# A nanobody against a Lachnospiraceae molybdate transport system regulatory protein

Target, a molybdate transport system regulatory protein from Lachnospiraceae (possibly a single domain): MNYNYKVWLVNDDNVKFFGTGPMNLLKKTNELGSLNKAAQEMNMSYSKAFALIKKCENELSTKLLIRQVGGRDGGGSYITEEAKEFIQKYDDFNRRSNDAIKKIYNEIF

Starting nanobody, numbered sequentially rather than by an antibody scheme: QVQLQESGGGLVQAGGSLRLSCAASGSIGGILGVTWYRQAPGKQREWVATMAFNGDTDYASSVEGRFTLSRDNAKNTVYLQMNSLKPEDTAVYYCNLDTLRGEYWGQGTQVTVSS

A model of the two together, with the target as the first chain:
Amino acid sequence: MNYNYKVWLVNDDNVKFFGTGPMNLLKKTNELGSLNKAAQEMNMSYSKAFALIKKCENELSTKLLIRQVGGRDGGGSYITEEAKEFIQKYDDFNRRSNDAIKKIYNEIF
Amino acid sequence: QVQLQESGGGLVQAGGSLRLSCAASGSIGGILGVTWYRQAPGKQREWVATMAFNGDTDYASSVEGRFTLSRDNAKNTVYLQMNSLKPEDTAVYYCNLDTLRGEYWGQGTQVTVSS
């Protein structure tokens, strides 16, 4: 027996705008240099991936992707310094939350 | 340089329809996607709908089934058809164009839905 959980971020209207999905999309985009390739690896349509990025950028009031001239399948892309910082904060939040939940799980089960 | 012209806003009664246009002029090249946002008075701007370069669309749950994106590539224009309008759809609607050369915003067009 084991456990699992998910944590996501919401705006002031309780609308989800960030979680492990958008985080992995940004990381994969930076690794592969292409939003389209990242979406394909995640079994996500390009339109959904593009919309997730635009939604996150809007909620954070900052750019998360940098485009390069001459990109092919939706342009060449990598993440901004702001995106890297936000991902690090979310990773830290996720890790610390998991440690706390693991302690509670081991106490109860 | 690229300029965006939004149009089609106005006053309409609940249940009515409007079609917004986002027309781009200049040497656009390499369209990646078009996104509509809206901002109601006193609220944060919210994402409404996106059309990717391949024509696929995605919509906010609050407008899905009521709003439809379409495009006319000959006119470099994207349309947002808004049906079954509700008072909560009242906002300034902004068009955002992503291209290989940059991101561009329109000035916004007011949509007012009376009950």

None of these binders has been made or assayed, so every structure and binding effect is a prediction.

## L32I

The starting nanobody is the first template, the design each mutant is built from and compared with. Its Leu32, in CDR1, rests against the target's Arg67 and Gly74. With isoleucine there, predicted binding is essentially unchanged, and the template stays. Ile32 keeps Arg67 and trades Gly74 for Phe50, apparently an even exchange between hydrophobic side chains of equal size.

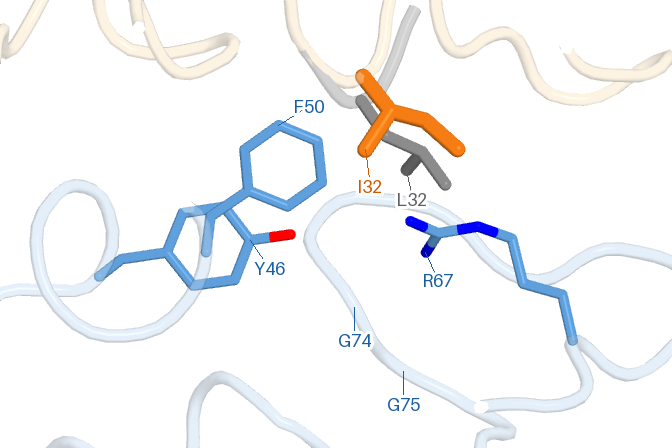
L32I near target Phe50, Arg67 and Gly74, with the old side chain gray, the new one orange and target residues blue. Dashes in these pictures mark polar contacts in a single prediction; the description keeps to bonds found in a majority of the models.

## D98K

Asp98, in the binder's CDR3, forms salt bridges with target Lys54 and Arg67 and lies against Phe50. Predicted affinity falls sharply when it becomes lysine. The mutant cannot be placed reliably on the target, probably because a positive charge now faces two positive former partners.

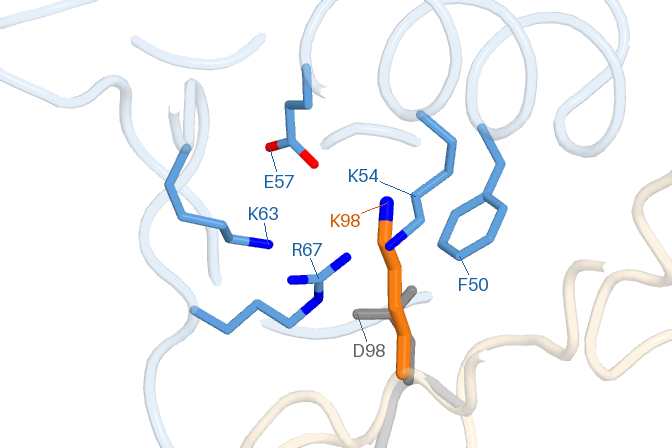
D98K overlaid on the template's pose, with target Phe50, Lys54 and Arg67.

## A52L

The binder's Ala52, in CDR2, sits against Tyr46 and Ser47 on a target helix. Leucine here gives a lower predicted affinity. It retains both contacts and also reaches target Phe50, but the space seems better suited to a methyl group. An added contact need not mean a better fit.

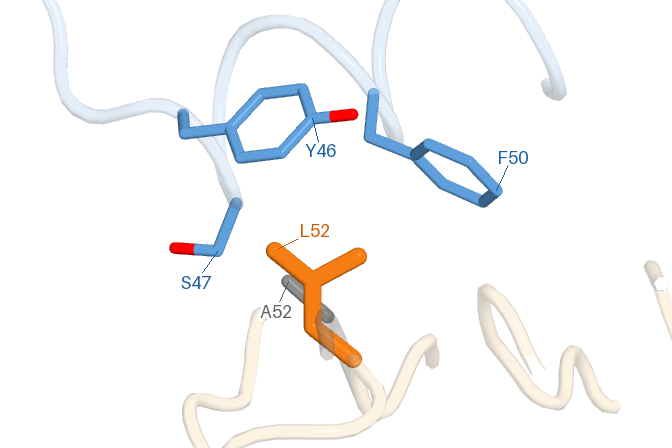
A52L beside target Tyr46, Ser47 and Phe50.

## E103K

Glu103, also in CDR3, pairs with the target's Lys54 and Lys63 through salt bridges. Computed binding goes down steeply with lysine in its place, and no dependable complex emerges. As at position 98, the likely cause is attraction turned into repulsion at a basic patch of the target.

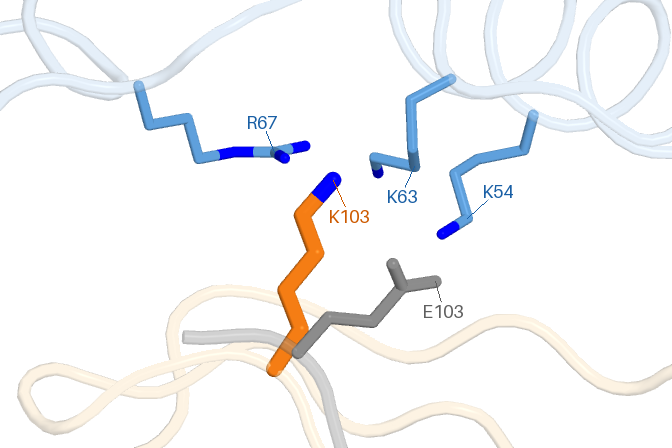
E103K superimposed on the template's pose, with target Lys54, Lys63 and Arg67.

## D56Y

In CDR2, the binder's Asp56 only grazes target Ser47. The tyrosine mutant has a much lower predicted affinity, and its position on the target is uncertain. So light a contact does not explain the loss. The ring may be too bulky, or the aspartate may help shape the loop.

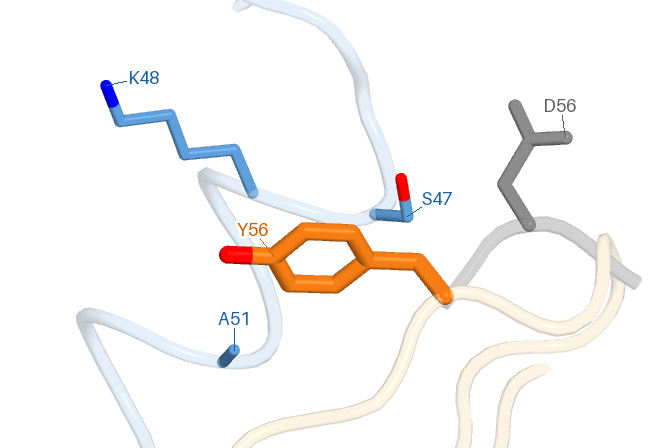
D56Y near target Ser47, Lys48 and Ala51.

## A52W

This swap puts tryptophan at binder position 52, where alanine meets the target's Tyr46 and Ser47. Predicted binding is greatly reduced, with no trustworthy binding geometry. A rigid double ring probably cannot fit where CDR2 comes so close to the helix.

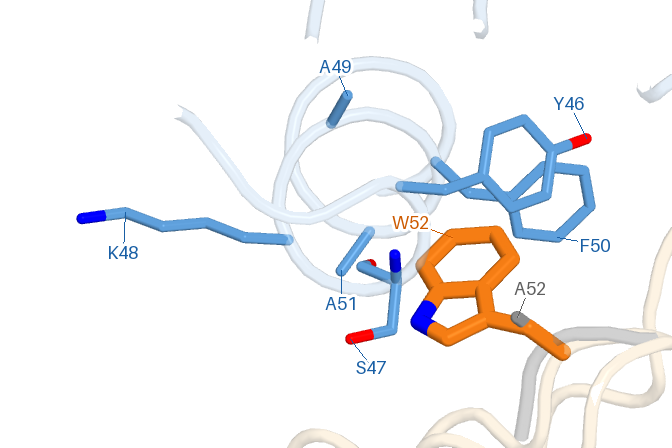
A52W laid over the template's pose, with target Tyr46, Ser47 and Phe50.

## A52M

Methionine, long but flexible, replaces the same alanine next to target Tyr46 and Ser47. Predicted affinity falls a long way. Met52 touches both residues and Phe50, but the nanobody shifts on the target. Three larger side chains have now lost ground here, which suggests that size is the constraint.

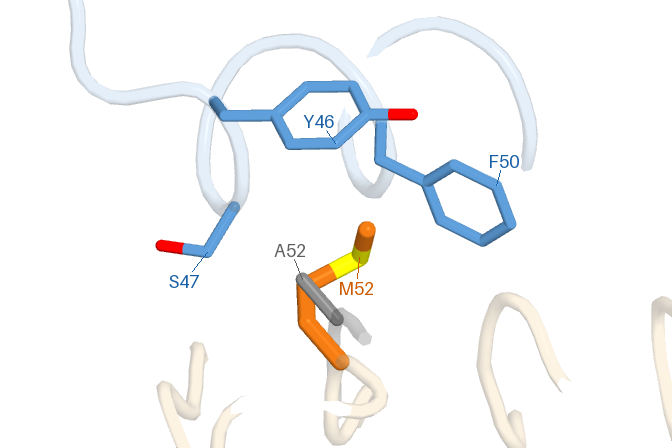
A52M with target Tyr46, Ser47 and Phe50.

## G33A

Gly33 of the binder's CDR1 makes only faint contact with target Phe50. Adding one methyl group makes predicted affinity far lower and leaves the binding arrangement unresolved. The methyl may crowd the aromatic ring, or the loop may need backbone angles that glycine adopts more easily than other residues.

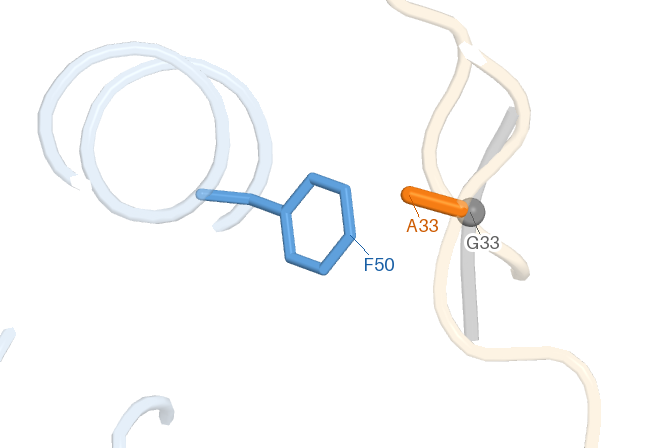
G33A superimposed on the template's pose, next to target Phe50.

## L32H

Histidine takes the place of the binder's Leu32, which leans on target Arg67 and Gly74. Computed binding goes down. His32 touches and hydrogen-bonds to Arg67 but loses Gly74, while binder Thr35 gains contact with target Lys54. Perhaps the hydrogen bond does not repay the loss of hydrophobic packing.

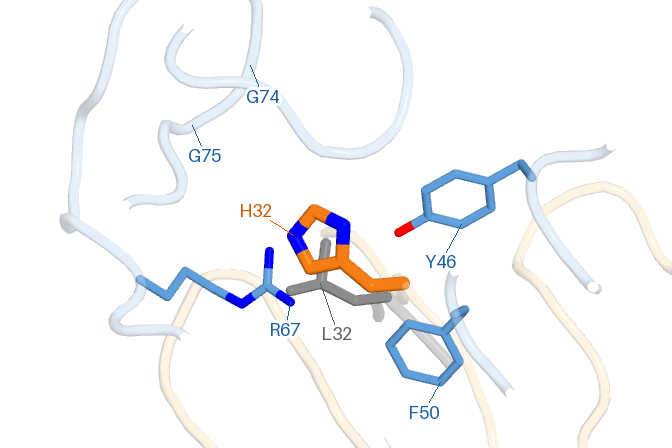
L32H near target Phe50, Arg67 and Gly74.

## L100D

Leu100, in CDR3, brushes the target loop at Gln68, Val69 and Gly71. With aspartate, predicted affinity rises, and this mutant becomes the template. Asp100 is itself only loosely in touch with target Gln68 and Gly70, so direct contacts do not account for the gain. A small acid may suit this polar loop, near the basic patch, better than a poorly buried leucine.

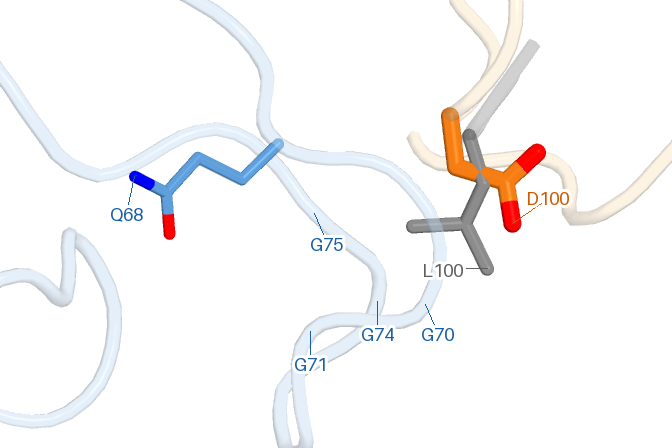
L100D alongside target Gln68, Gly70 and Gly71.

## T57E

On the template carrying L100D, Thr57 of CDR2 has marginal contact with target Ser47. Predicted binding is reduced by a swap to glutamate. The contact stays just as marginal and offers no explanation. One possibility is that a third acid between the binder's Asp56 and Asp58 unsettles the loop.

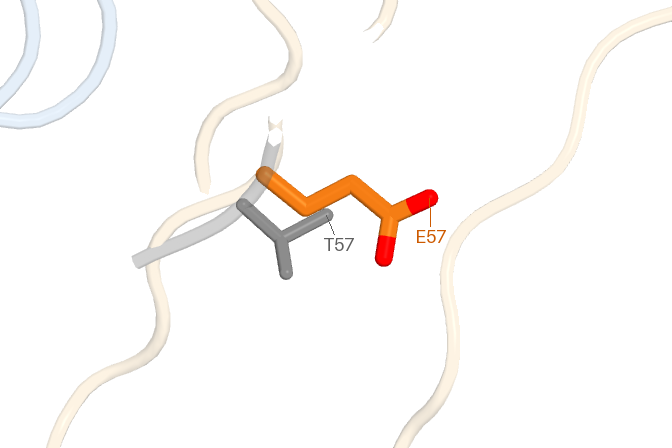
T57E, with no target residue close enough to be drawn.

## F53L

The binder's Phe53, in CDR2, lies against the target's Tyr46. Predicted affinity is lower for the leucine mutant. Leu53 hardly reaches the tyrosine, suggesting that the broad aromatic face provides packing that a smaller aliphatic group cannot match.

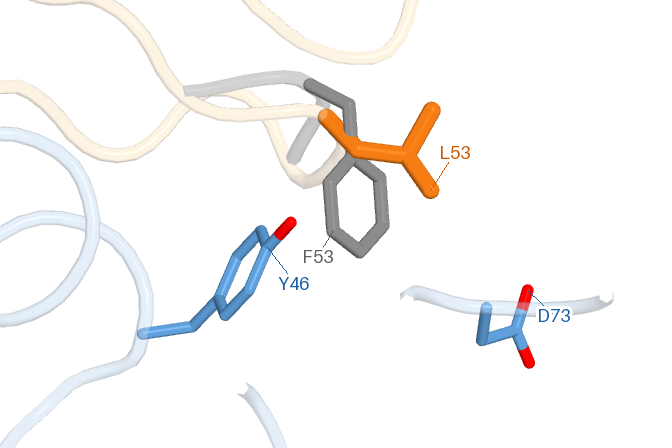
F53L near target Tyr46 and Asp73.

## L32I with Asp100 present

Isoleucine now replaces Leu32 in the L100D template, where the leucine's steady partner is target Arg67. Computed binding holds about level, and the swap is not kept. Ile32 touches target Phe50 and Arg67, as it did earlier, so the two isomers appear interchangeable in both backgrounds.

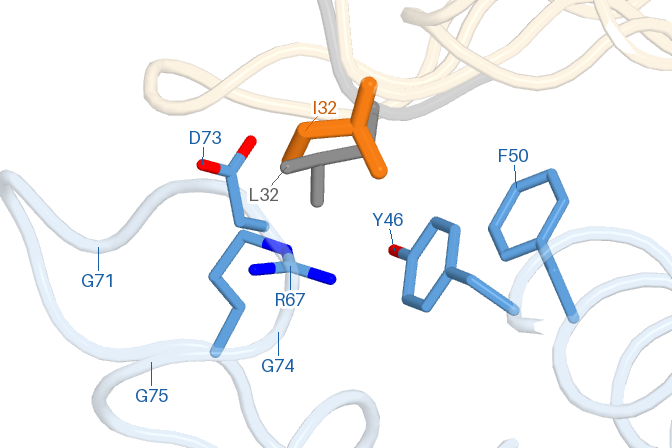
L32I in the L100D background, with target Phe50, Arg67 and Gly74.

## L32R

Arginine replaces the same binder leucine beside target Arg67. Predicted affinity is higher, and the template now carries L32R+L100D. Arg32 lies against the target's Phe50 and Gly74, despite bringing a like charge close to Arg67. Its long side chain may span the site better than leucine, isoleucine or histidine, and the binder's acidic CDR3 may soften the repulsion.

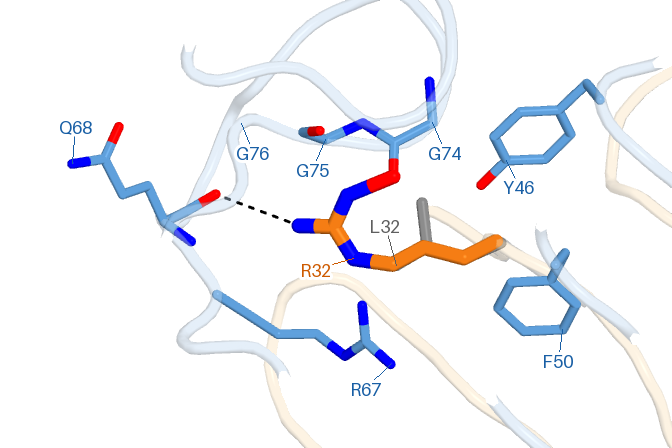
L32R among target Phe50, Arg67 and Gly74.

## N54D

Asn54, in the binder's CDR2, has no lasting contact with the target. Aspartate leaves predicted binding much as it was, so asparagine stays. Asp54 finds no partner either, although binder Asp56 now touches and hydrogen-bonds to target Ser47. Position 54 seems far enough from the target to tolerate the charge.

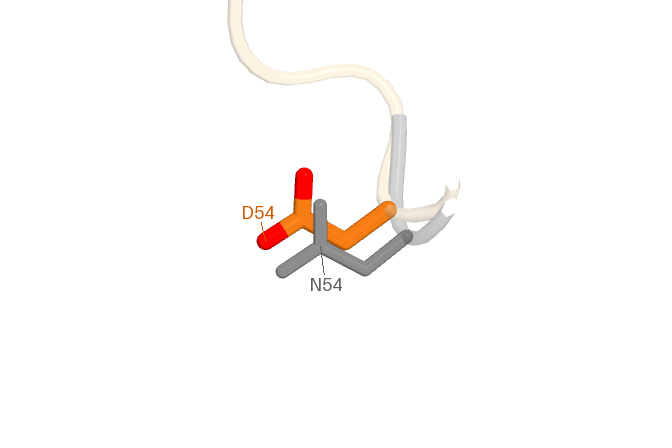
N54D, with no target residue within drawing range.

## T50S

Thr50 of the binder's CDR2 sits on the target's Phe50 and Ala51. Predicted affinity scarcely moves with serine, and the template is retained. Ser50 keeps both contacts, so threonine's methyl group appears dispensable. Elsewhere, binder Thr35 meets target Lys54, while Arg32 loses touch with target Phe50.

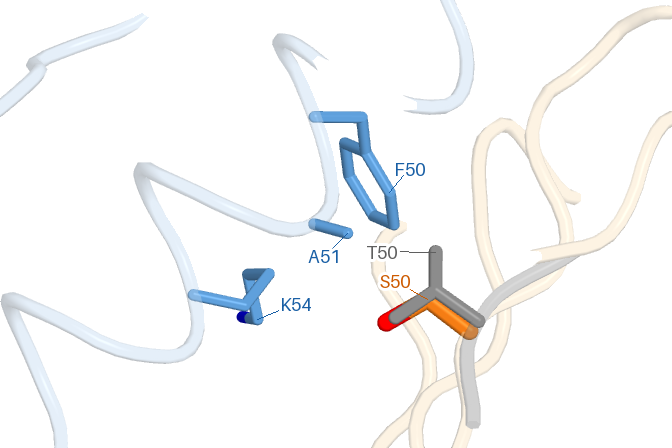
T50S with target Phe50, Ala51 and Lys54.

## T57G

Glycine removes the side chain of binder Thr57, which just skims target Ser47. Predicted binding is about the same, and threonine remains. Gly57 makes no steady contact, but the interface adjusts. Binder Ala52 gains a backbone hydrogen bond to target Ser47 and contact with Phe50, and Thr35 reaches target Lys54. Arg32 leaves Phe50, and binder Glu103 moves away from the like-charged target Glu57. The threonine side chain seems to contribute little, although glutamate is unwelcome here.

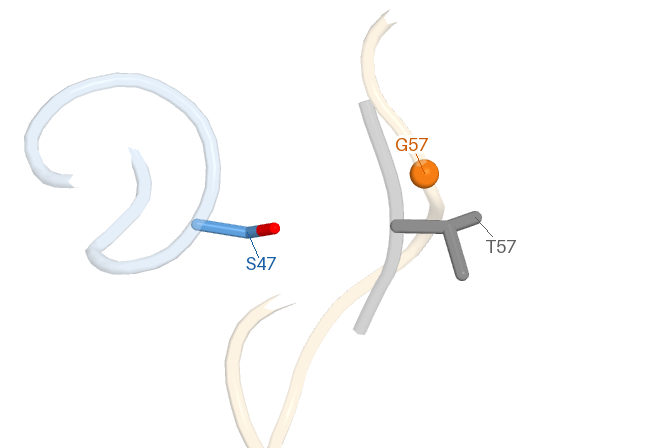
T57G near target Ser47.

## D58G

The binder's Asp58, in CDR2, rests on Ala51 of the target helix. Predicted affinity falls when it becomes glycine. Gly58 has no steady partner, and binder Thr50 also loses contact with Ala51. A side chain here probably helps seat this part of CDR2 on the helix.

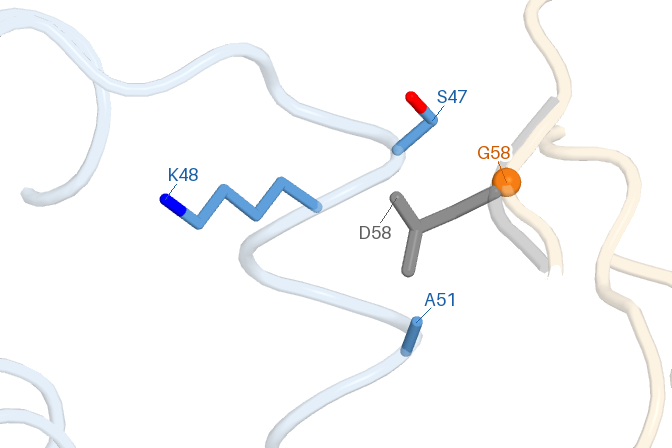
D58G beside target Ser47, Lys48 and Ala51.

## D58E

Glutamate lengthens the binder's Asp58, the neighbor of target Ala51, by one methylene. Computed binding goes up, and the swap joins the template. Glu58 lies along the target's Ser47, Lys48 and Ala51, with hydrogen bonds to Ser47 and the backbone of Lys48. Since the charge is the same, extra reach is the likely benefit, consistent with the loss seen for glycine.

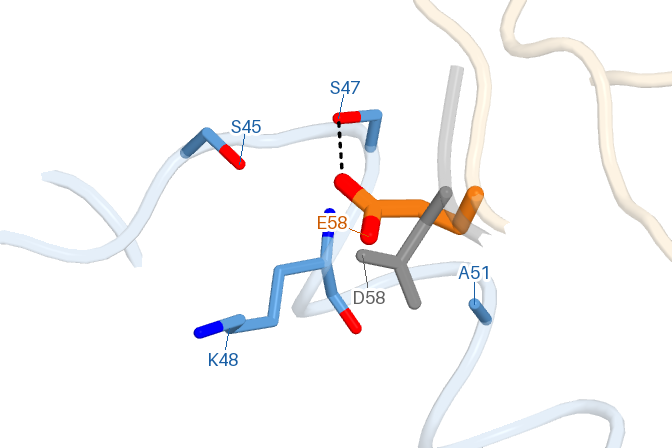
D58E with target Ser45, Ser47, Lys48 and Ala51.

## L32R+D58E+L100D

The best design overall combines these three swaps: QVQLQESGGGLVQAGGSLRLSCAASGSIGGIRGVTWYRQAPGKQREWVATMAFNGDTEYASSVEGRFTLSRDNAKNTVYLQMNSLKPEDTAVYYCNLDTDRGEYWGQGTQVTVSS

Its predicted affinity is far higher than that of the starting nanobody, and its interface is modelled with confidence. In this complex, binder Asp100 touches target Val69 and hydrogen-bonds to the backbone of Gly70. Binder Thr99 makes a backbone hydrogen bond to target Arg67, and Phe53 contacts target Asp73 as well as Tyr46.

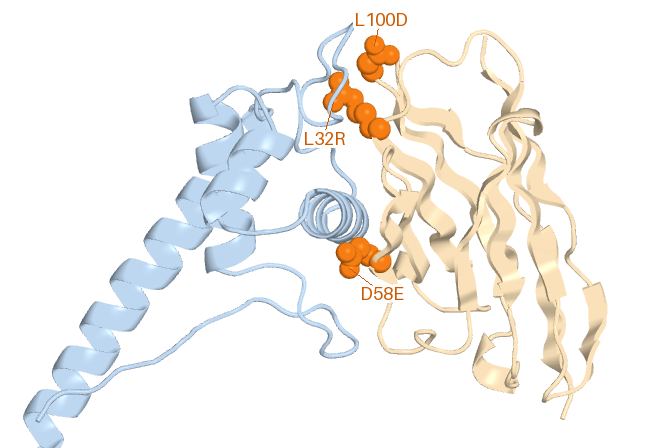
The whole final complex, with the target pale blue, the binder pale orange and side chains that differ from the start as orange spheres.

## What this target wants from a binder

The predictions favor acids facing the target's Lys54, Lys63 and Arg67. Binder Asp98 and Glu103 supply the salt bridges, and Asn96 adds a hydrogen bond to Lys54. Nearby, aspartate is preferred to leucine at position 100. Position 32 does best with arginine, a reminder that one like-charge neighbor need not rule out a side chain.

Along the target helix from Tyr46 to Ala51, the predictions favor a close fit: glycine at binder position 33, alanine at 52, threonine or serine at 50, an aromatic ring at 53, and a glutamate at 58 long enough to reach Ser47 and Lys48. The framework contributes too, with Trp47 against target Ala51 and Lys55, and Tyr37 and Arg45 at target Asn58, though these positions were not varied.

The largest predicted losses come from lysine at binder position 98 or 103 and from added bulk at 33, 52 or 56. Histidine at 32, leucine at 53, glutamate at 57 and glycine at 58 are also disfavored.